# Substitutions in a nanobody designed against Alba

The target is the DNA/RNA-binding protein Alba from the TACK group.

Target sequence: MSESSEAVILVGRKPTMNYVLATTMPLTEGKKVVLKARGRAISKAVDVAQVVTRRFIKEADIESINIGTEEGRVGQDGRPRSVSTIEITIAPKKGSKKK

Starting nanobody: EVQLVESGGGLVQPGGSLRLSCAASGRISDFYLMAWYRQAPGKGRELVAGIPQDGIIQYADSVKGRFTISRDNAKNTLYLQMNSLRPEDTAVYYCVAYRARTDDDSGEFGITGEYWGQGTLVTVSS

Folding the sequences together gives this model.
Amino acid sequence: MSESSEAVILVGRKPTMNYVLATTMPLTEGKKVVLKARGRAISKAVDVAQVVTRRFIKEADIESINIGTEEGRVGQDGRPRSVSTIEITIAPKKGSKKK
Amino acid sequence: EVQLVESGGGLVQPGGSLRLSCAASGRISDFYLMAWYRQAPGKGRELVAGIPQDGIIQYADSVKGRFTISRDNAKNTLYLQMNSLRPEDTAVYYCVAYRARTDDDSGEFGITGEYWGQGTLVTVSS
Repeated sequence: MSESSEAVILVGRKPTMNYVLATTMPLTEGKKVVLKARGRAISKAVDVAQVVTRRFIKEADIESINIGTEEGRVGQDGRPRSVSTIEITIAPKKGSKKK
Repeated sequence: EVQLVESGGGLVQPGGSLRLSCAASGRISDFYLMAWYRQAPGKGRELVAGIPQDGIIQYADSVKGRFTISRDNAKNTLYLQMNSLRPEDTAVYYCVAYRARTDDDSGEFGITGEYWGQGTLVTVSS
């Protein structure tokens, strides 16, 4: 399994610190974390990544950030909609790049 | 000015149980997050379990199903119930509390305080 050391966190309506905790745990265990968010949750995903890497796991590295669009996602009203997306990948330790 | 004091550590056989307590000098309902960390001899500190003020409790994979974090606001105490203990659980266990400031109008979020206890030793040996 190529991704056995990776955790995926879907950032939604919960308070920012909930996602910070959920992200910090796998990182302390040496796993990568992928934060995924859509629309209004994107700002929160960025906040989570920043708090985790600046305050909790300072040696962790933001490995990649991918933005995109989900087409045709159906909400509660049943209408297809385009929505912006982000995926933020955090690596637990890159030793050689952080000083 | 916040003081955290752990207790309940000791020597226990594999398969046994211990309950750790963390008494706080301030009101624990005021902390945004409380957590237990552990540090085995010669190893780095590991986050074991966290209990947010109003969110989902999280556990490290290594302790899921065996450990339970809880808090009693009336007694101002955080707990860690540890069941089915294994030799690899041997470590000094630390109680940690975080304060945060949030402001929905400005979107601001920041950690304003981080407090650590002195630790309590848990030894699991056959």

All structures and binding effects here come from a prediction model, not from laboratory tests.

## Step 1: G55->L/F109->V

In the binder, numbered sequentially, G55 in CDR2 grazes target N18, while F109 in CDR3 rests against target T16, M17 and V51. The G55->L/F109->V variant is predicted to reduce affinity, so the start remains the running best. The model cannot place it reliably. Valine may be too short to replace the ring, though leucine could also be responsible.

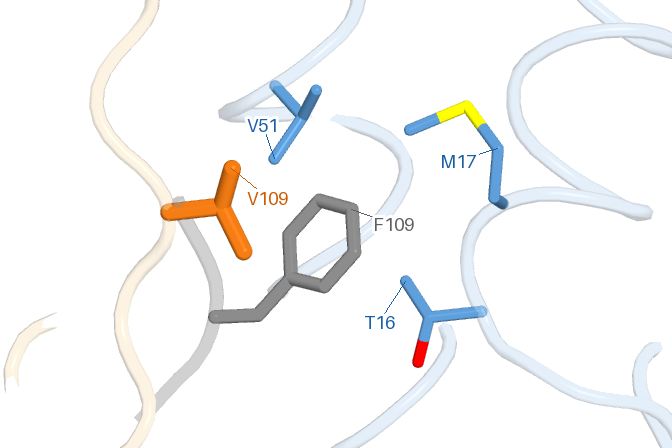
F109->V beside target T16, M17 and V51, with the old side chain gray, the new one orange and target residues blue. Here and below, any dashes link polar atoms that lie close in one sampled model; some don't hold up in repeat predictions, and the text doesn't count them.

## Step 2: T102->D

T102 in CDR3 has no consistent contact with Alba. According to the prediction, T102->D makes the binder better at holding the target, and it is carried forward. D102 hydrogen-bonds to target T16, including its backbone. Binder D54 also gains a backbone hydrogen bond with target N18, and binder F109 reaches target D47. T16 sits at the start of a helix, where exposed backbone NH groups probably suit a carboxylate.

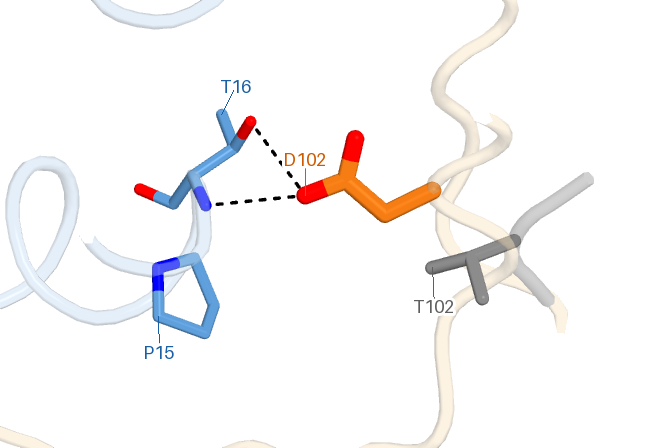
T102->D with target P15 and T16.

## Step 3: G50->H

G50 in CDR2 lies just within reach of target L21 and M25. The computed effect of G50->H on binding is strongly unfavorable, and it is dropped. No dependable binding arrangement emerges. Glycine has no side chain, so a likely explanation is that the target helix approaches too closely here to leave room for a ring.

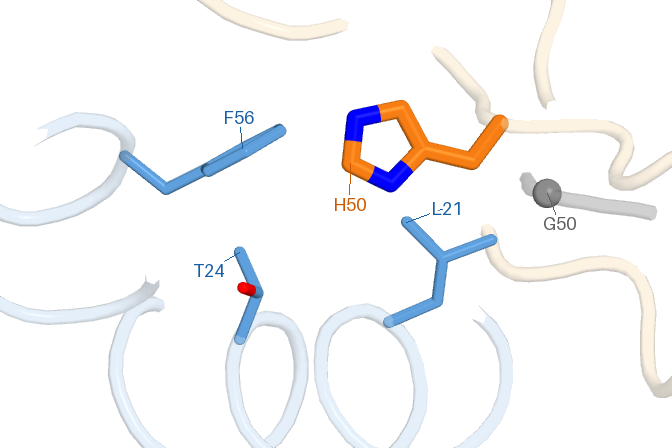
G50->H with target L21, T24 and F56.

## Step 4: Y32->F/F109->R

Y32 in CDR1 contacts target P15 and M17, and binder F109 covers target T16, M17, D47 and V51. The model says Y32->F/F109->R weakens the interface, so neither is kept. The variant's placement is uncertain. Arginine may fit poorly against methionine and valine, but its effect cannot be separated from losing the tyrosine hydroxyl.

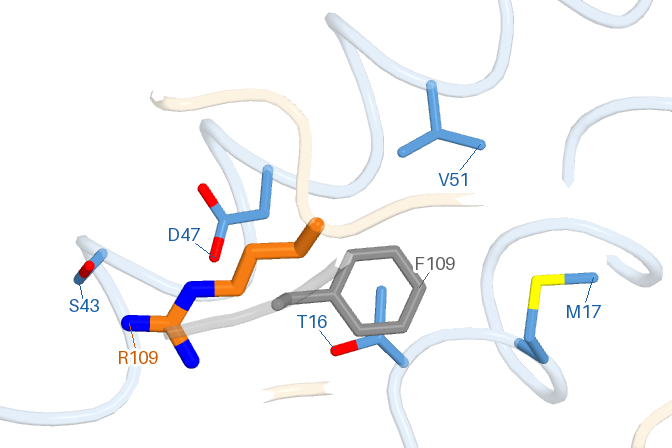
F109->R with target T16, M17, S43, D47 and V51.

## Step 5: L33->K

L33 in CDR1 nestles against target M17 and L21. L33->K is predicted to reduce affinity sharply, leaving the running best unchanged. The model finds no convincing way to dock it. Both of leucine's partners are hydrophobic, so burying a charge between them is probably costly.

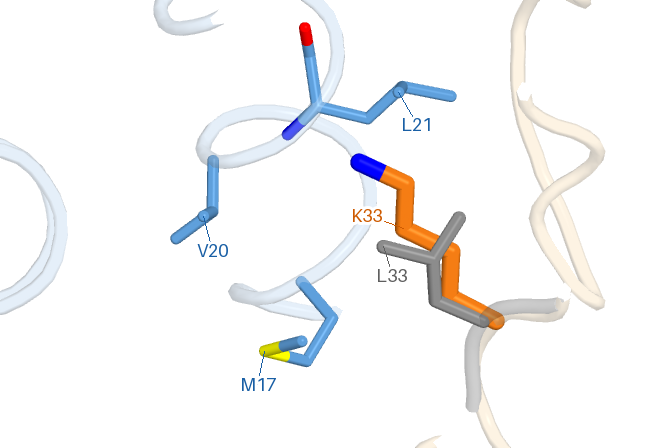
L33->K, overlaid on the earlier design's pose, with target M17, V20 and L21.

## Step 6: I51->W/P52->H

In CDR2, I51 brushes target L21, and P52 sits against target N18 and L21. According to the prediction, I51->W/P52->H makes the binder much worse at holding the target, and the pair is discarded. There is no reliable complex to inspect. Added bulk could crowd the helix, or losing proline could loosen the loop; neither substitution is tested alone.

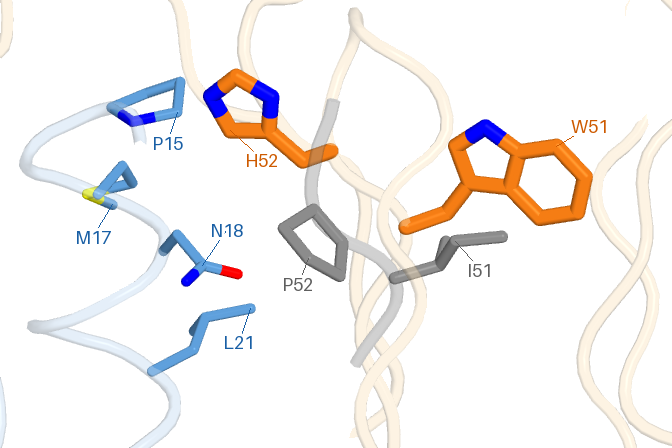
P52->H and I51->W with target P15, M17, N18 and L21.

## Step 7: D102->T/F109->Y

Binder D102 hydrogen-bonds to target T16, while binder F109 lies over target T16, M17, D47 and V51. The expected effect of D102->T/F109->Y on binding is unfavorable, so the running best stands. T102 loses the hydrogen bonds, Y109 keeps the ring's partners except D47, and binder P52 loses target L21. Undoing step 2 plausibly explains some or all of the decline, which leaves tyrosine's own effect unclear.

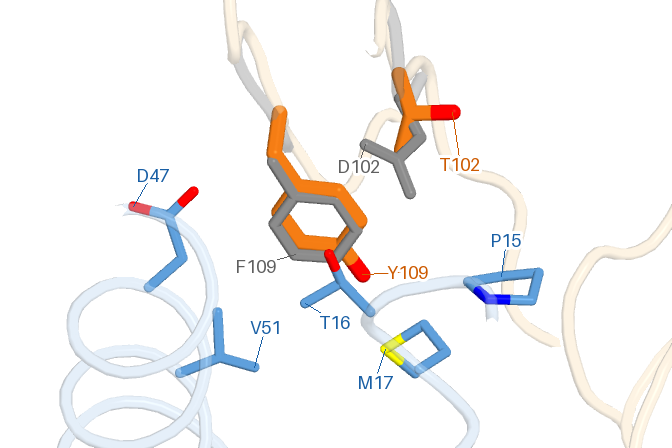
F109->Y and D102->T with target P15, T16, M17, D47 and V51.

## Step 8: I56->D

In the running best, I56 in CDR2 makes only glancing contact with target L21. The model says I56->D strengthens the interface, and it joins D102 in the running best. D56 forms a salt bridge with target K14. The gain probably comes from trading an underused hydrophobic side chain for a charge that complements the nearby lysine.

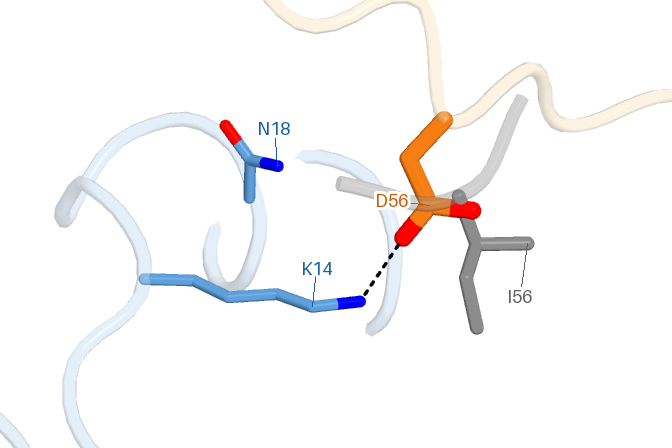
I56->D with target K14 and N18.

## Step 9: Q58->E

Q58 in CDR2 lies along target L21, A22 and M25. Q58->E is modelled as a large loss of affinity and is not kept. E58 touches the same residues, while binder L33 loses target L21 and binder Y32 gains a hydrogen bond to the target T16 backbone. These shifts hardly explain so large a drop. One possibility is that glutamate sheds water against a nonpolar patch with nothing to offset its charge.

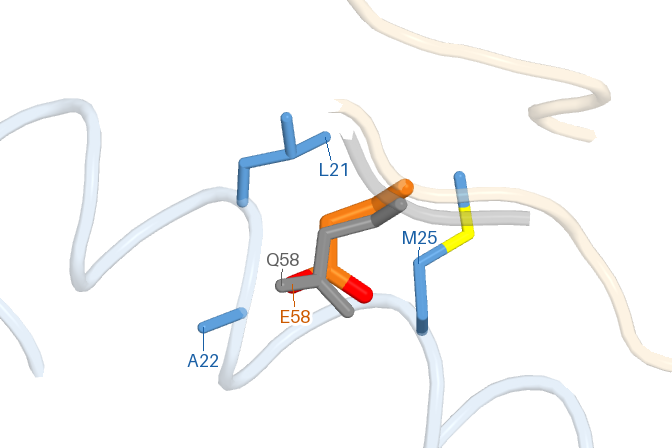
Q58->E with target L21, A22 and M25.

## Step 10: D54->Y/G107->Y

D54 in CDR2 skims target P15 and N18, and G107 in CDR3 skims target D47. According to the prediction, D54->Y/G107->Y makes the binder worse at holding the target, so both are dropped.

Y54 leans on target P15, and Y107 both rests against and hydrogen-bonds to target R40. Binder L33 gains target F56, but binder P52 and Y98 lose target N18 and M17, respectively. The new rings may win their contacts by disturbing the existing fit.

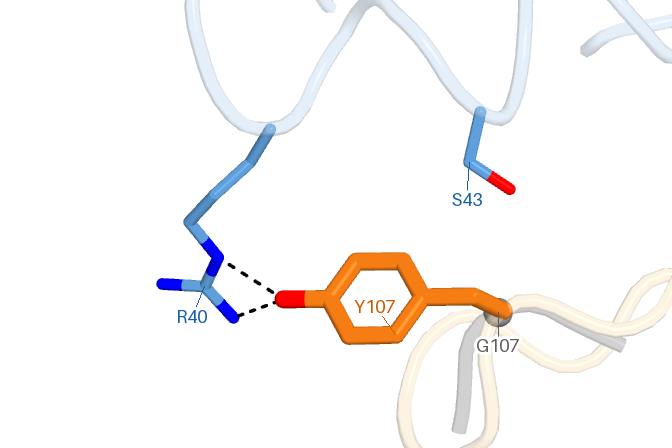
G107->Y with target R40 and S43.

## Step 11: D56->Q

Binder D56 pairs with target K14 through a salt bridge. The computed effect of D56->Q on binding is unfavorable, and aspartate stays. Q56 loses the bridge and only grazes target L21, much as isoleucine does. With both a hydrophobic and a neutral polar residue trailing aspartate, negative charge looks like the useful feature here.

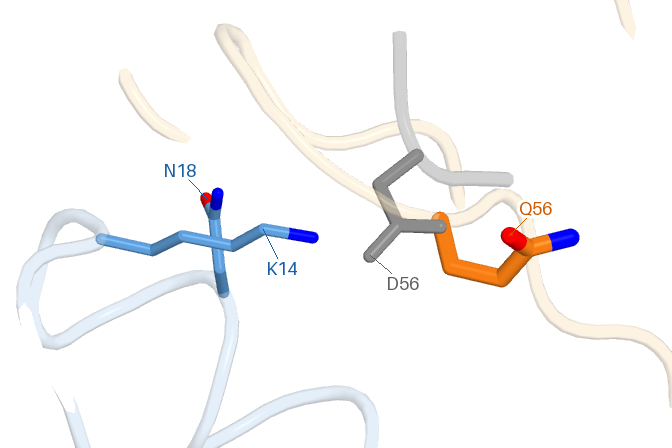
D56->Q with target K14 and N18.

## Step 12: Y59->F/F109->L

Y59 in CDR2 lightly touches target M25 and E29, while binder F109 spans target T16, M17, D47 and V51. The model says Y59->F/F109->L weakens the interface, and the pair is set aside. F59 brushes only M25, and L109 retains only T16. Leucine seems unable to cover the same surface as the ring, although position 59 may contribute too.

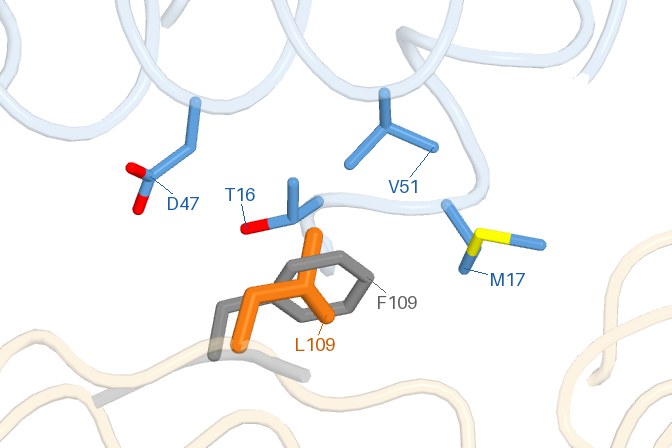
F109->L with target T16, M17, D47 and V51.

## Step 13: Y32->N/Y59->T

Binder Y32 rests on target P15 and M17, and binder Y59 sits at the fringe of target M25 and E29. Y32->N/Y59->T is predicted to enhance affinity, and this variant becomes the running best. N32 keeps M17 but gives up P15, while T59 stays as marginal as tyrosine. The contacts do not explain the gain, and the credit belongs to the pair.

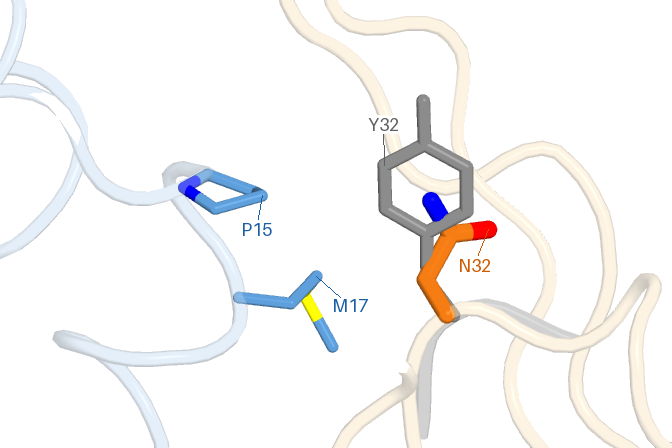
Y32->N with target P15 and M17.

## Step 14: F109->Q

Binder F109 still contacts target T16, M17, D47 and V51. According to the prediction, F109->Q makes the binder worse at holding the target, so phenylalanine stays.

Q109 only skirts target D47, Q50, V51 and R54. Binder L33 and I111 pick up target F56 and V51, respectively, but binder D102 loses its hydrogen bonds to target T16. This isolated substitution suggests that the ring both covers a nonpolar patch and helps position the rest of CDR3.

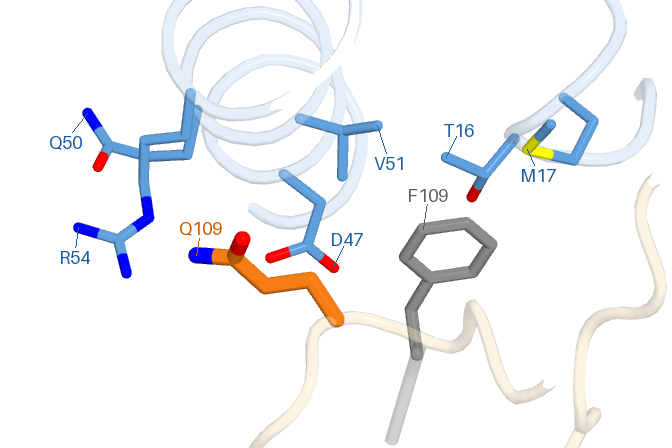
F109->Q with target T16, M17, D47, Q50, V51 and R54.

## Step 15: L33->E

Binder L33 sits against target M17 and L21. The expected effect of L33->E on binding is strongly unfavorable, and leucine is retained. The model settles on no trustworthy complex. Since lysine fares similarly in step 5, this hydrophobic site appears to reject charge of either sign.

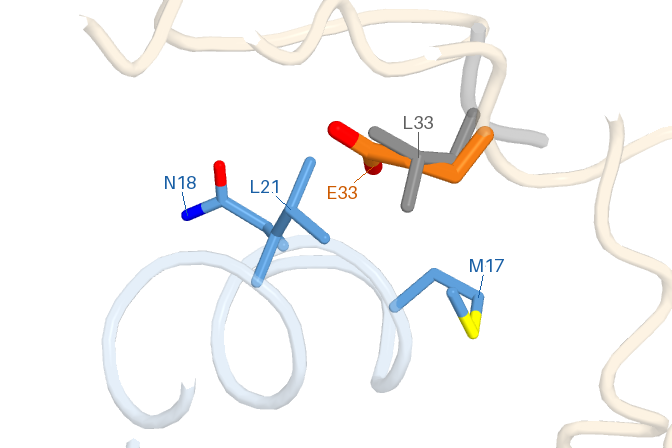
L33->E with target M17, N18 and L21.

## Step 16: L33->Q/Y98->I

Binder L33 touches target M17 and L21, and Y98 in CDR3 touches target M17 and F56. The model says L33->Q/Y98->I weakens the interface, so the running best is unchanged. Both new residues keep those partners, while binder I111 shifts from target F56 to V51. A polar amide may suit the patch less well than leucine, or the aromatic ring may be missed; this step cannot distinguish them.

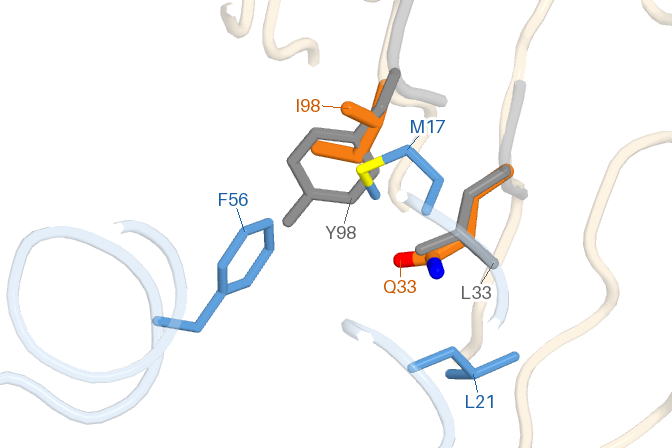
L33->Q and Y98->I with target M17, L21 and F56.

## Step 17: Q58->F

Binder Q58 now contacts target L21 and A22. Q58->F is predicted to reduce affinity greatly and is rejected. F58 keeps both partners and adds target M25, while the hydrogen bond between binder D54 and target N18 switches to a backbone one. The contacts offer no clear explanation. Alongside step 9, the result suggests that both glutamine's shape and its neutrality matter.

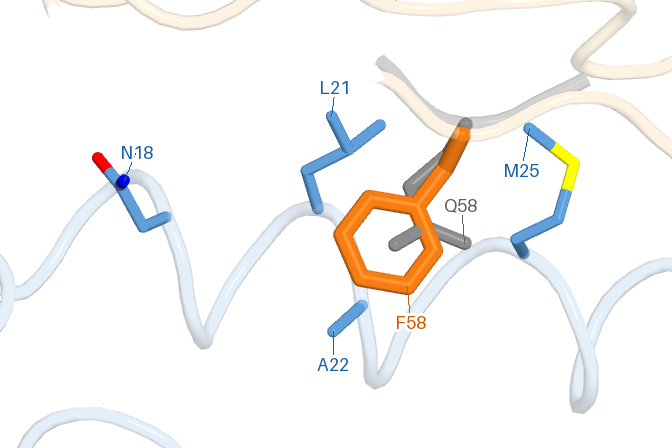
Q58->F with target N18, L21, A22 and M25.

## The final design and what Alba wants from a binder

The overall best carries Y32->N/I56->D/Y59->T/T102->D. It is predicted to bind far better than the start, and its interface is modelled with confidence.

Final sequence: EVQLVESGGGLVQPGGSLRLSCAASGRISDFNLMAWYRQAPGKGRELVAGIPQDGDIQTADSVKGRFTISRDNAKNTLYLQMNSLRPEDTAVYYCVAYRARDDDDSGEFGITGEYWGQGTLVTVSS

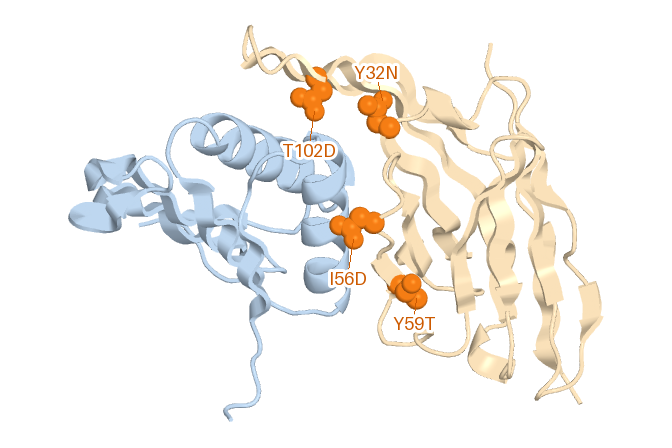
The whole final complex, with the target pale blue, the binder pale orange and side chains that differ from the start as orange spheres.

The predictions favor a largely nonpolar center over target M17, L21, M25, V51 and F56. The binder supplies it through L33, P52, Y98, F109, I111 and framework L47, though the last two are never varied. Single substitutions support hydrophobic leucine at 33, tiny glycine at 50, neutral glutamine at 58 and aromatic phenylalanine at 109.

Around that center, they favor acidic residues with a specific partner: binder D102 at target T16, and binder D56 at target K14. The final model also links binder D54 to target N18 by a hydrogen bond, and binder D61, D104 and E114 to target K31, K44 and R55, respectively, by salt bridges, none tested in isolation. Smaller polar residues at binder 32 and 59 are favored as a pair.

The predictions argue against charge at binder 33, an acid or a bulky ring at 58, added bulk around 50 to 52, and giving up the ring at 109. Extra contacts alone are a poor guide, since variants that add them can still be predicted to bind worse.